Student: The binder covers a largely helical surface of 2-oxo-4-hydroxy-4-carboxy-5-ureidoimidazoline decarboxylase from Actinomycetes, where alanines and larger hydrophobic residues lie among serines and charged side chains.

The target is: MDVTEFNEMSDRAAEALIRPCAAIDSFVDALLAARPYADLATLLATAEAQAATWTMAEVDSALADHPRIGESLSREGSRESSSTDSSERAPAAASVAMSSSEQSGVDLTDEDLAARLRRGNRAYEERFGRIYLVRAAGRSTAELVEILEQRLGNDPVTESSVTAAQLGEIALLRLRGIFS

The starting minibinder, 66 residues long, is: QDDDDDDYEYFEAALEELAENASGMSAEEYDRALRDAESRSGNELIRIAFRAARAYLKYFFRFARR

Computed backbone of the complex, before any changes:
């Protein structure tokens, strides 16, 4: 996709393109409102600055359908009855595909790592009330488990900031890929 | 609008099949499967969501993977 093409798209089409990067209305609205962009670098700078403003309510809403690390989610329940329009559900399906590719390096054949990941995910959700979110792209299963076990020791305010930062990293990575 | 639902079901099924087989696929096979799924949709917004996924996955398999 070309940034020039993005600048000229309708609002609905442009939203469908970028919502898979982060399903946050304020993010989508801000990126559309700042069109036209001179280049990809300007678009990415706008996205980065806006992502730094996300509230935890916005972050938690975006995480509601996000898969856990090591979990492939193809659930009928993830299509909650809130949307009847297939075109409104398509960005979420695109995000699922992106998540799957980002986790392609996750290897659960090591029984110790798999057990630690399951225990860690459970403990994390019990403590913080949200899933463990991390940029999985470029990281091994062992790295993801080690980060999880370290983050379990964070205070809740610190962990909220780390979660928001990871979601922002994922959003920027996805934008780079869409416009590459 | 029944056509939109059919396109979405095909899109979702294609993504699920690819996700189940992702560990055994090359980047080229994955790209081709997504391109085929994209070309079948008559709905612009569904096609654009496919384009987003496809563009990202091409980038991911070429640049984001070390």
């Amino acid at each position: 996709m070309d940034v020039t093409e993005f600048n000229e798209m309708s609002d609905r089409a442009a939203e469908a393109l970028i919502r898979p990067c982060a399903a946050i209305d304020s993010f989508v609205d801000a990126l559309l409102a700042a069109r036209p962009y001179a280049d990809l670098a300007t678009l990415l700078a706008t996205a980065e600055a806006q992502a730094a403003t996300w509230t935890m309510a916005e972050v938690d809403s975006a995480l509601a359908d996000h898969p856990r690390i090591g979990e492939s989610l193809s659930r009928e329940g993830s299509r909650e009855s809130s949307s009847t329009d297939s075109s409104e559900r398509a960005p979420a399906a695109a995000s699922v595909a992106m998540s799957s590719s980002e986790q392609s390096g996750v290897d659960l054949t090591d029984e110790d790592l798999a057990a630690r990941l399951r225990r860690g995910n459970r403990a994390y959700e019990e403590r913080f009330g949200r899933i463990y979110l991390v940029r999985a792209a470029g990281r091994s299963t062992a790295e993801l488990v080690e980060i999880l076990e370290q983050r379990l020791g964070n205070d809740p305010v610190t962990e909220s900031s780390v979660t928001a930062a990871q979601l922002g990293e994922i959003a920027l990575l996805r934008l780079r890929g869409i416009f590459s | 609008q029944d056509d939109d639902d059919d396109d979405y079901e095909y899109f979702e099924a294609a993504l699920e099949e690819l996700a189940e087989n992702a560990s055994g696929m090359s980047a080229e096979e994955y790209d081709r499967a997504l391109r085929d799924a994209e070309s079948r949709s008559g709905n612009e917004l569904i096609r654009i969501a496919f384009r987003a996924a496809r563009a990202y996955l091409k980038y991911f398999f070429r640049f984001a993977r070390r």

How do they meet?

Tutor: Mainly through the binder's first and third helices. All structures and outcomes here are computed, so the verdicts reflect predicted interface scores and no measured affinity. Each design alters the best one so far, the incumbent.

Student: What do A53L and L57H do?

Tutor: Predicted affinity is higher, and both are kept. In helix 3, A53 touches the target's A94, whereas leucine reaches A97 and M98. Position 57 only grazes the target either way, so added hydrophobic packing at 53 is the likelier cause, though neither mutation is tested alone.

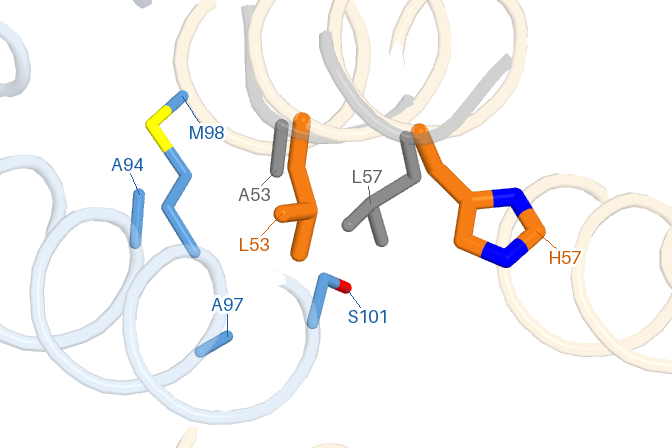
A53L and L57H beside target A94, A97, M98 and S101, with old side chains gray, new ones orange and target residues blue. The close-ups each come from a single predicted structure, whose polar contacts are dashed; some don't hold up in repeat predictions, and the text doesn't count them.

Student: What about Y8Q, A19S and Y56R?

Tutor: The design is far inferior by the score, with no reliable placement. In the incumbent, Y8 lies against target S86, R89 and A90, and A19 against L73. Binder Y56 nestles among M98, L173, R174 and G177 and hydrogen-bonds to E102. Arginine may suit that partly hydrophobic site poorly, but any of the three could contribute.

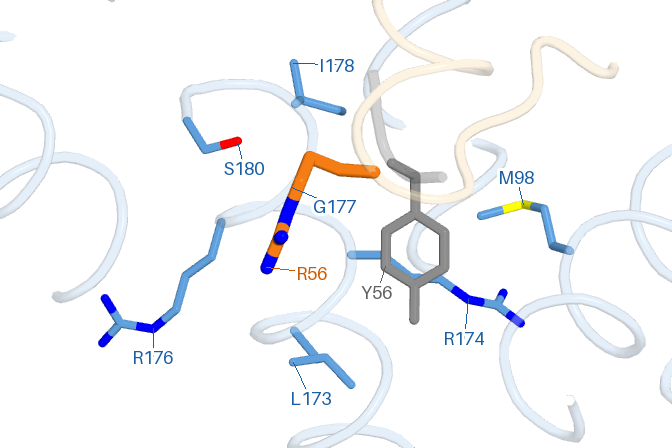
Y56R with target M98, L173, R174 and G177.

Student: And D5E with I48F?

Tutor: Predicted binding is reduced. Either acid at position 5 forms a salt bridge with target R89. Phenylalanine at 48, however, gives up isoleucine's packing against target A13, A16 and L17 for M9 alone, and binder Y59 loses L173. Uncovering that hydrophobic patch may be the cost.

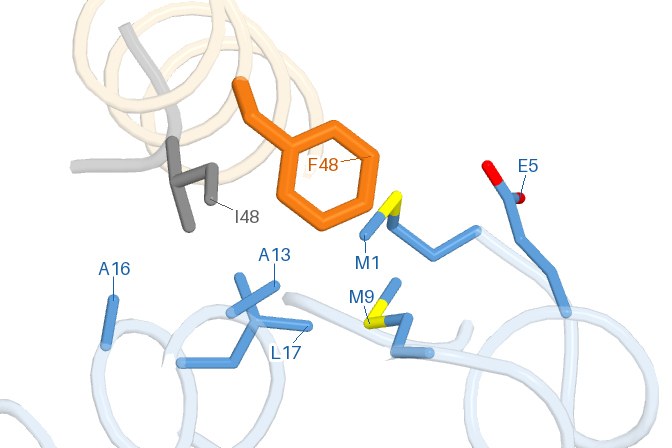
I48F with target M9, A13, A16 and L17.

Student: How do L15V, L18I and A19V fare?

Tutor: This design is predicted to bind more tightly and becomes the incumbent. In helix 1, V19 keeps target L73 and adds A97, V15 draws back from A93 and A97, and position 18 stays off the interface. Binder L53 also gains A94. Redistributing bulk may fit these alanines better, but the credit cannot be divided.

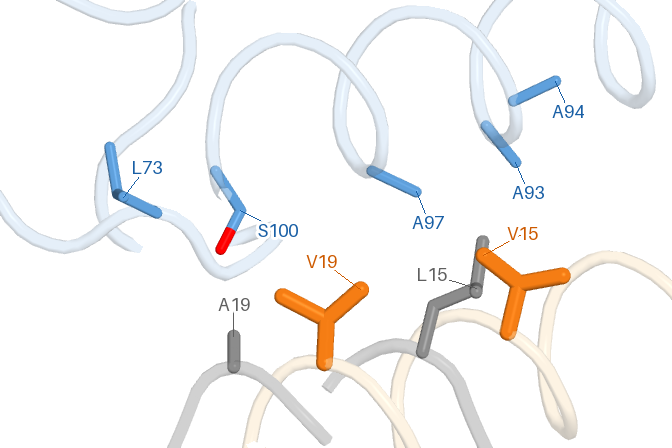
A19V and L15V with target L73, A93 and A97.

Student: What happens with Y8I?

Tutor: Predicted binding is improved, so I8 stays. Tyrosine rests on target S86, S87 and A90, isoleucine on S86 and R89, and binder R66 gains G138. The compact, branched side chain may fit well against the hydrocarbon stretch of R89.

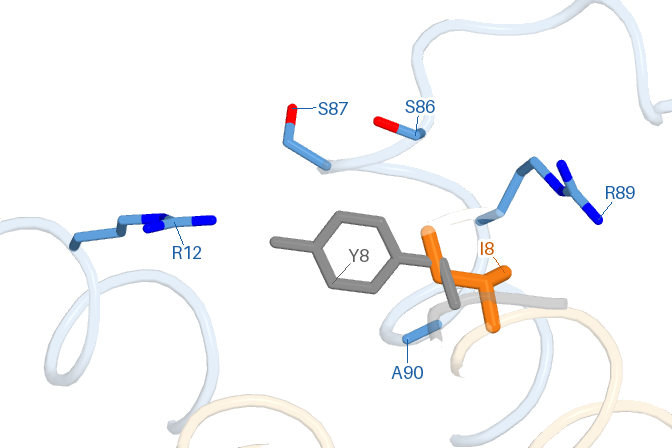
Y8I with target S86, S87, R89 and A90.

Student: And F11H, Y30K and L53G?

Tutor: Predicted affinity is far lower, and the binder's position is uncertain. In the incumbent, F11 covers target A90, A93 and A94, L53 covers A94, A97 and M98, and Y30 in helix 2 is peripheral. Histidine is more polar than phenylalanine, and glycine removes a side chain and tends to loosen helices, so either could undermine this packing.

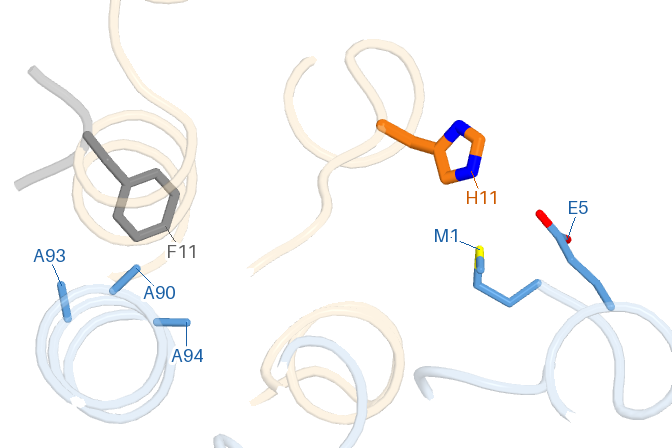
F11H, laid onto the earlier design's pose, with target A90, A93 and A94.

Student: What does E12Q do?

Tutor: The design is predicted to bind more weakly. Binder E12 lies against target R89 in a salt bridge, while glutamine offers only a hydrogen bond. Binder R66 also loses G138. The charge appears useful in this setting.

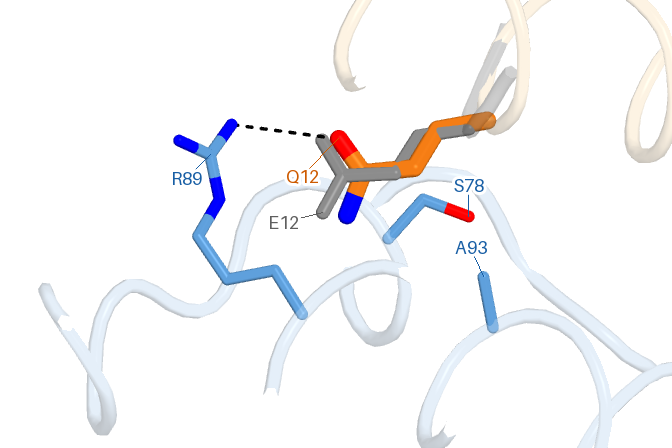
E12Q with target S78, R89 and A93.

Student: How about F60W?

Tutor: It is inferior by the score. Tryptophan retains the contacts with target S101, E102 and A137 and adds a hydrogen bond to the S101 backbone. But the binder's neighbouring F61 loses S101 and S104, and R66 loses G138. The larger ring may cost its neighbours more than it contributes.

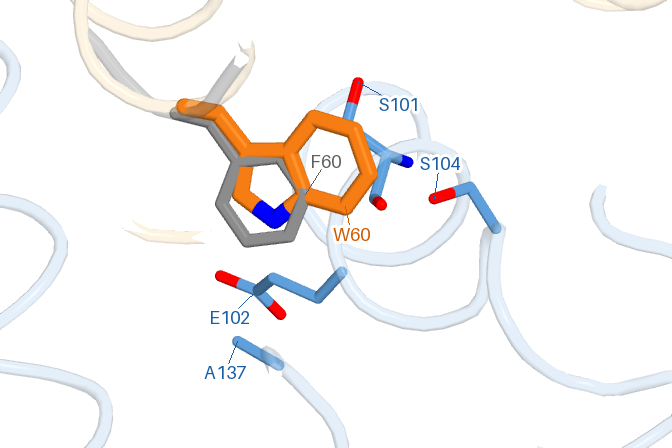
F60W with target S101, E102, S104 and A137.

Student: And E16I with E20Y?

Tutor: Predicted affinity is lower. Both helix 1 glutamates form salt bridges with R75 in a target loop, and E16 also hydrogen-bonds to its backbone. The replacements still touch R75, but packing apparently does not make up for those polar interactions.

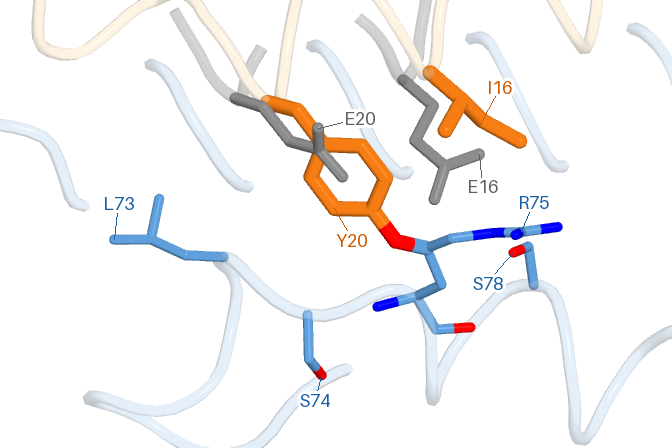
E16I and E20Y with target L73, S74, R75 and S78.

Student: What comes of I48W and A49L?

Tutor: The pair is superior by the score and is carried forward. Tryptophan leaves target A13, A16 and L17 for M1, E5 and M9. Where A49 has no lasting contact, leucine reaches target A16 and A90, and binder L45 gains A16 too. Like F48, W48 turns toward M9, but here its neighbours cover part of the vacated patch, which may explain the difference.

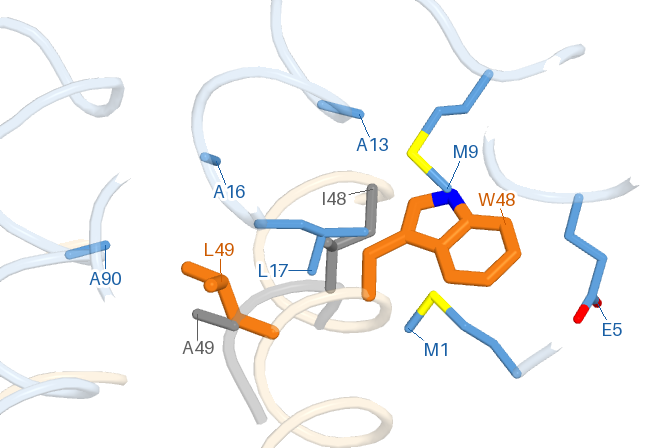
I48W and A49L with target M1, E5, M9, A16 and A90.

Student: What about I8L?

Tutor: Predicted binding is reduced. Leucine trades target R89 for S87 and A90, much as tyrosine sits, while binder F11 loses A93 and L49 loses A90. Since leucine and isoleucine are the same size, shape seems to matter here.

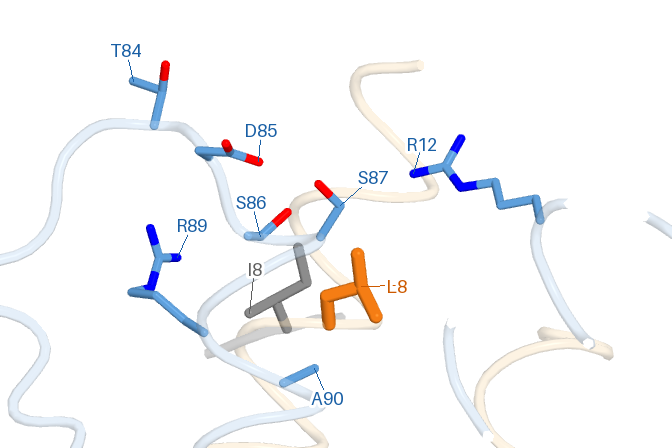
I8L with target S86, S87, R89 and A90.

Student: And Y59T?

Tutor: This design is predicted to bind far more weakly. Late in helix 3, tyrosine spans target R176, G177 and S180, while threonine reaches only G177. Gains at binder W48 and H57 do not compensate, suggesting that the ring's broad coverage matters.

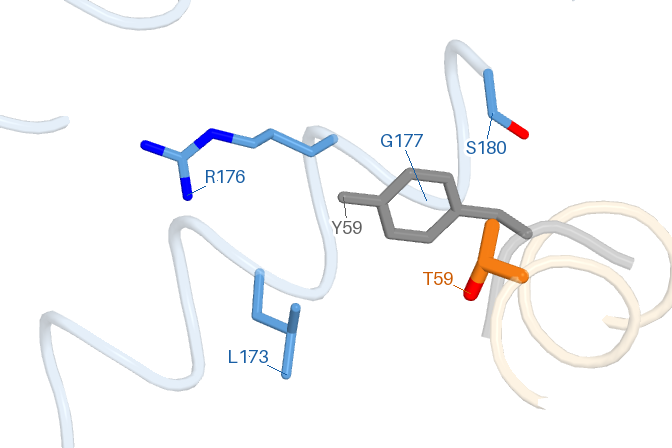
Y59T with target R176, G177 and S180.

Student: How do S23N and A64F fare?

Tutor: Predicted binding is essentially unchanged, and the incumbent stays. Position 23 remains off the interface. F64 settles against target A137, G138 and L173, a patch alanine hardly reaches, yet the extra contact brings no evident benefit.

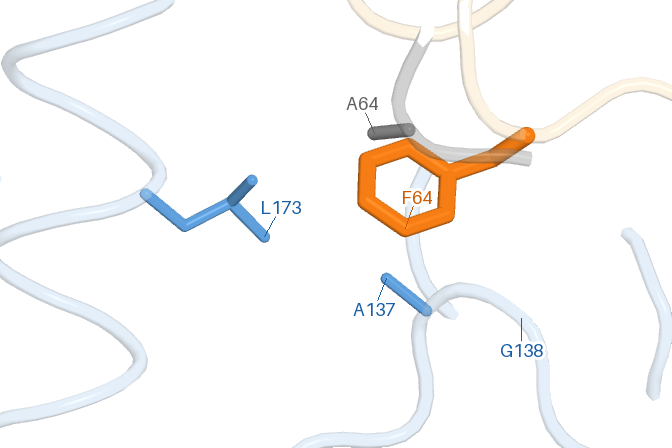
A64F with target A137, G138 and L173.

Student: What about E16Q with A22G?

Tutor: Predicted affinity is much lower. In this incumbent, E16 only brushes target R75, and Q16 likewise brushes A93. Neither residue at 22 holds the target. Yet the binder shifts, its I8 leaving S86 and R89 for R12. Glycine may destabilize helix 1, though the local contacts do not establish a cause.

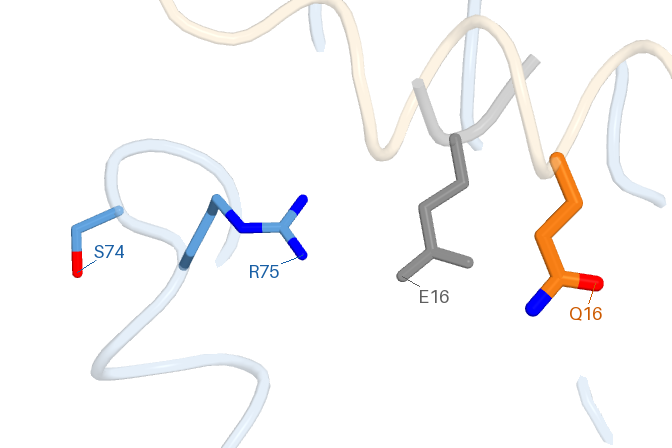
E16Q with target S74 and R75.

Student: And A52K with R65E?

Tutor: That design is far inferior by the score. Lysine keeps alanine's contact with target I178, and position 65 loses a glancing touch on S104. Despite some gains elsewhere, binder L45, W48 and L49 lose R12, E5 and A90, respectively. A long, charged residue at 52 may disturb nearby packing, but the charge reversal at 65 could also matter.

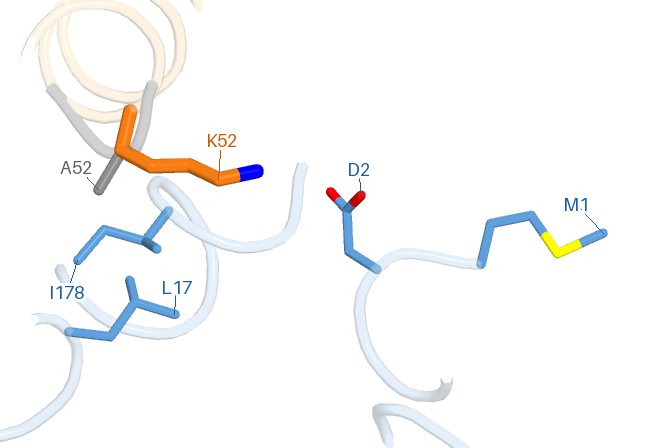
A52K with target M1, D2, L17 and I178.

Student: What do E12Q and E16Q do together?

Tutor: Predicted binding is about the same, so neither is adopted. Q12 loses the salt bridge to target R89, and Q16 loses a marginal contact with R75. Binder D5 now pairs with R89, which may explain why E12Q is tolerated here. The result also points toward A22G as the likelier problem in the E16Q and A22G design.

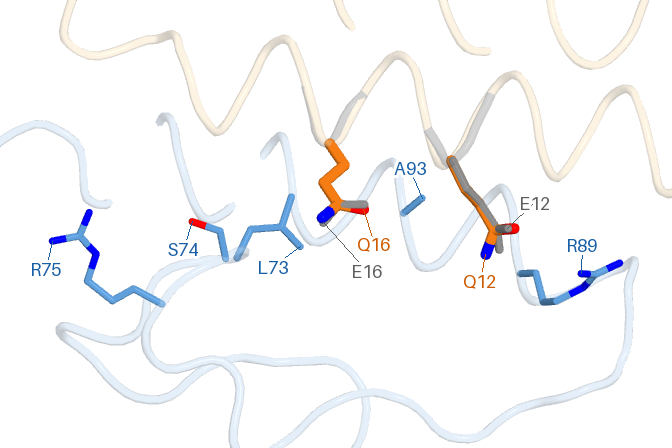
E12Q and E16Q with target R75, R89 and A93.

Student: Which design is best overall?

Tutor: The one carrying Y8I, L15V, L18I, A19V, I48W, A49L, L53 from A53L, and L57H. Its predicted affinity is far higher than the starting design's, and its interface is modelled with confidence.

Its sequence is: QDDDDDDIEYFEAAVEEIVENASGMSAEEYDRALRDAESRSGNELIRWLFRALRAYHKYFFRFARR

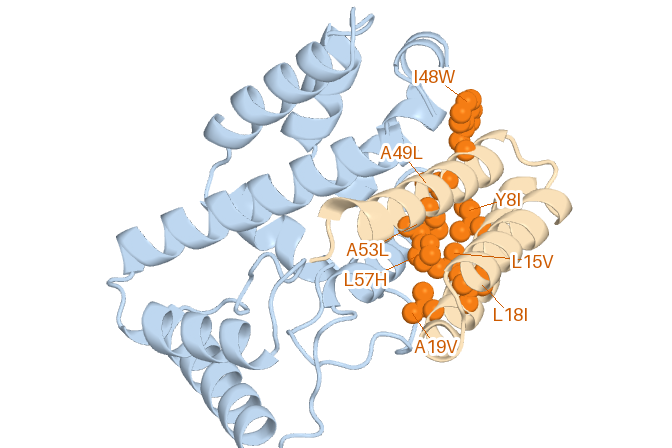
The final complex, with the target pale blue, the binder pale orange and side chains that differ from the start as orange spheres.

Student: So what does this target want from a binder?

Tutor: The predictions favor hydrophobic coverage of its alanine-rich helices by binder F11, V19, L49 and L53, with W48 reaching target M1, E5 and M9, although that evidence comes from combined mutations. They favor aromatic rings along helix 3: Y56 hydrogen-bonding to target E102, Y59 across R176, G177 and S180, and phenylalanine over tryptophan at 60. Beside target R89, they prefer isoleucine at binder position 8 and an acidic partner such as E12.

They disfavor shrinking Y59 to threonine or trading both glutamates near target R75 for hydrophobic residues. Less certainly, they argue against glycine within the helices and long, positively charged residues at binder positions 52 and 56.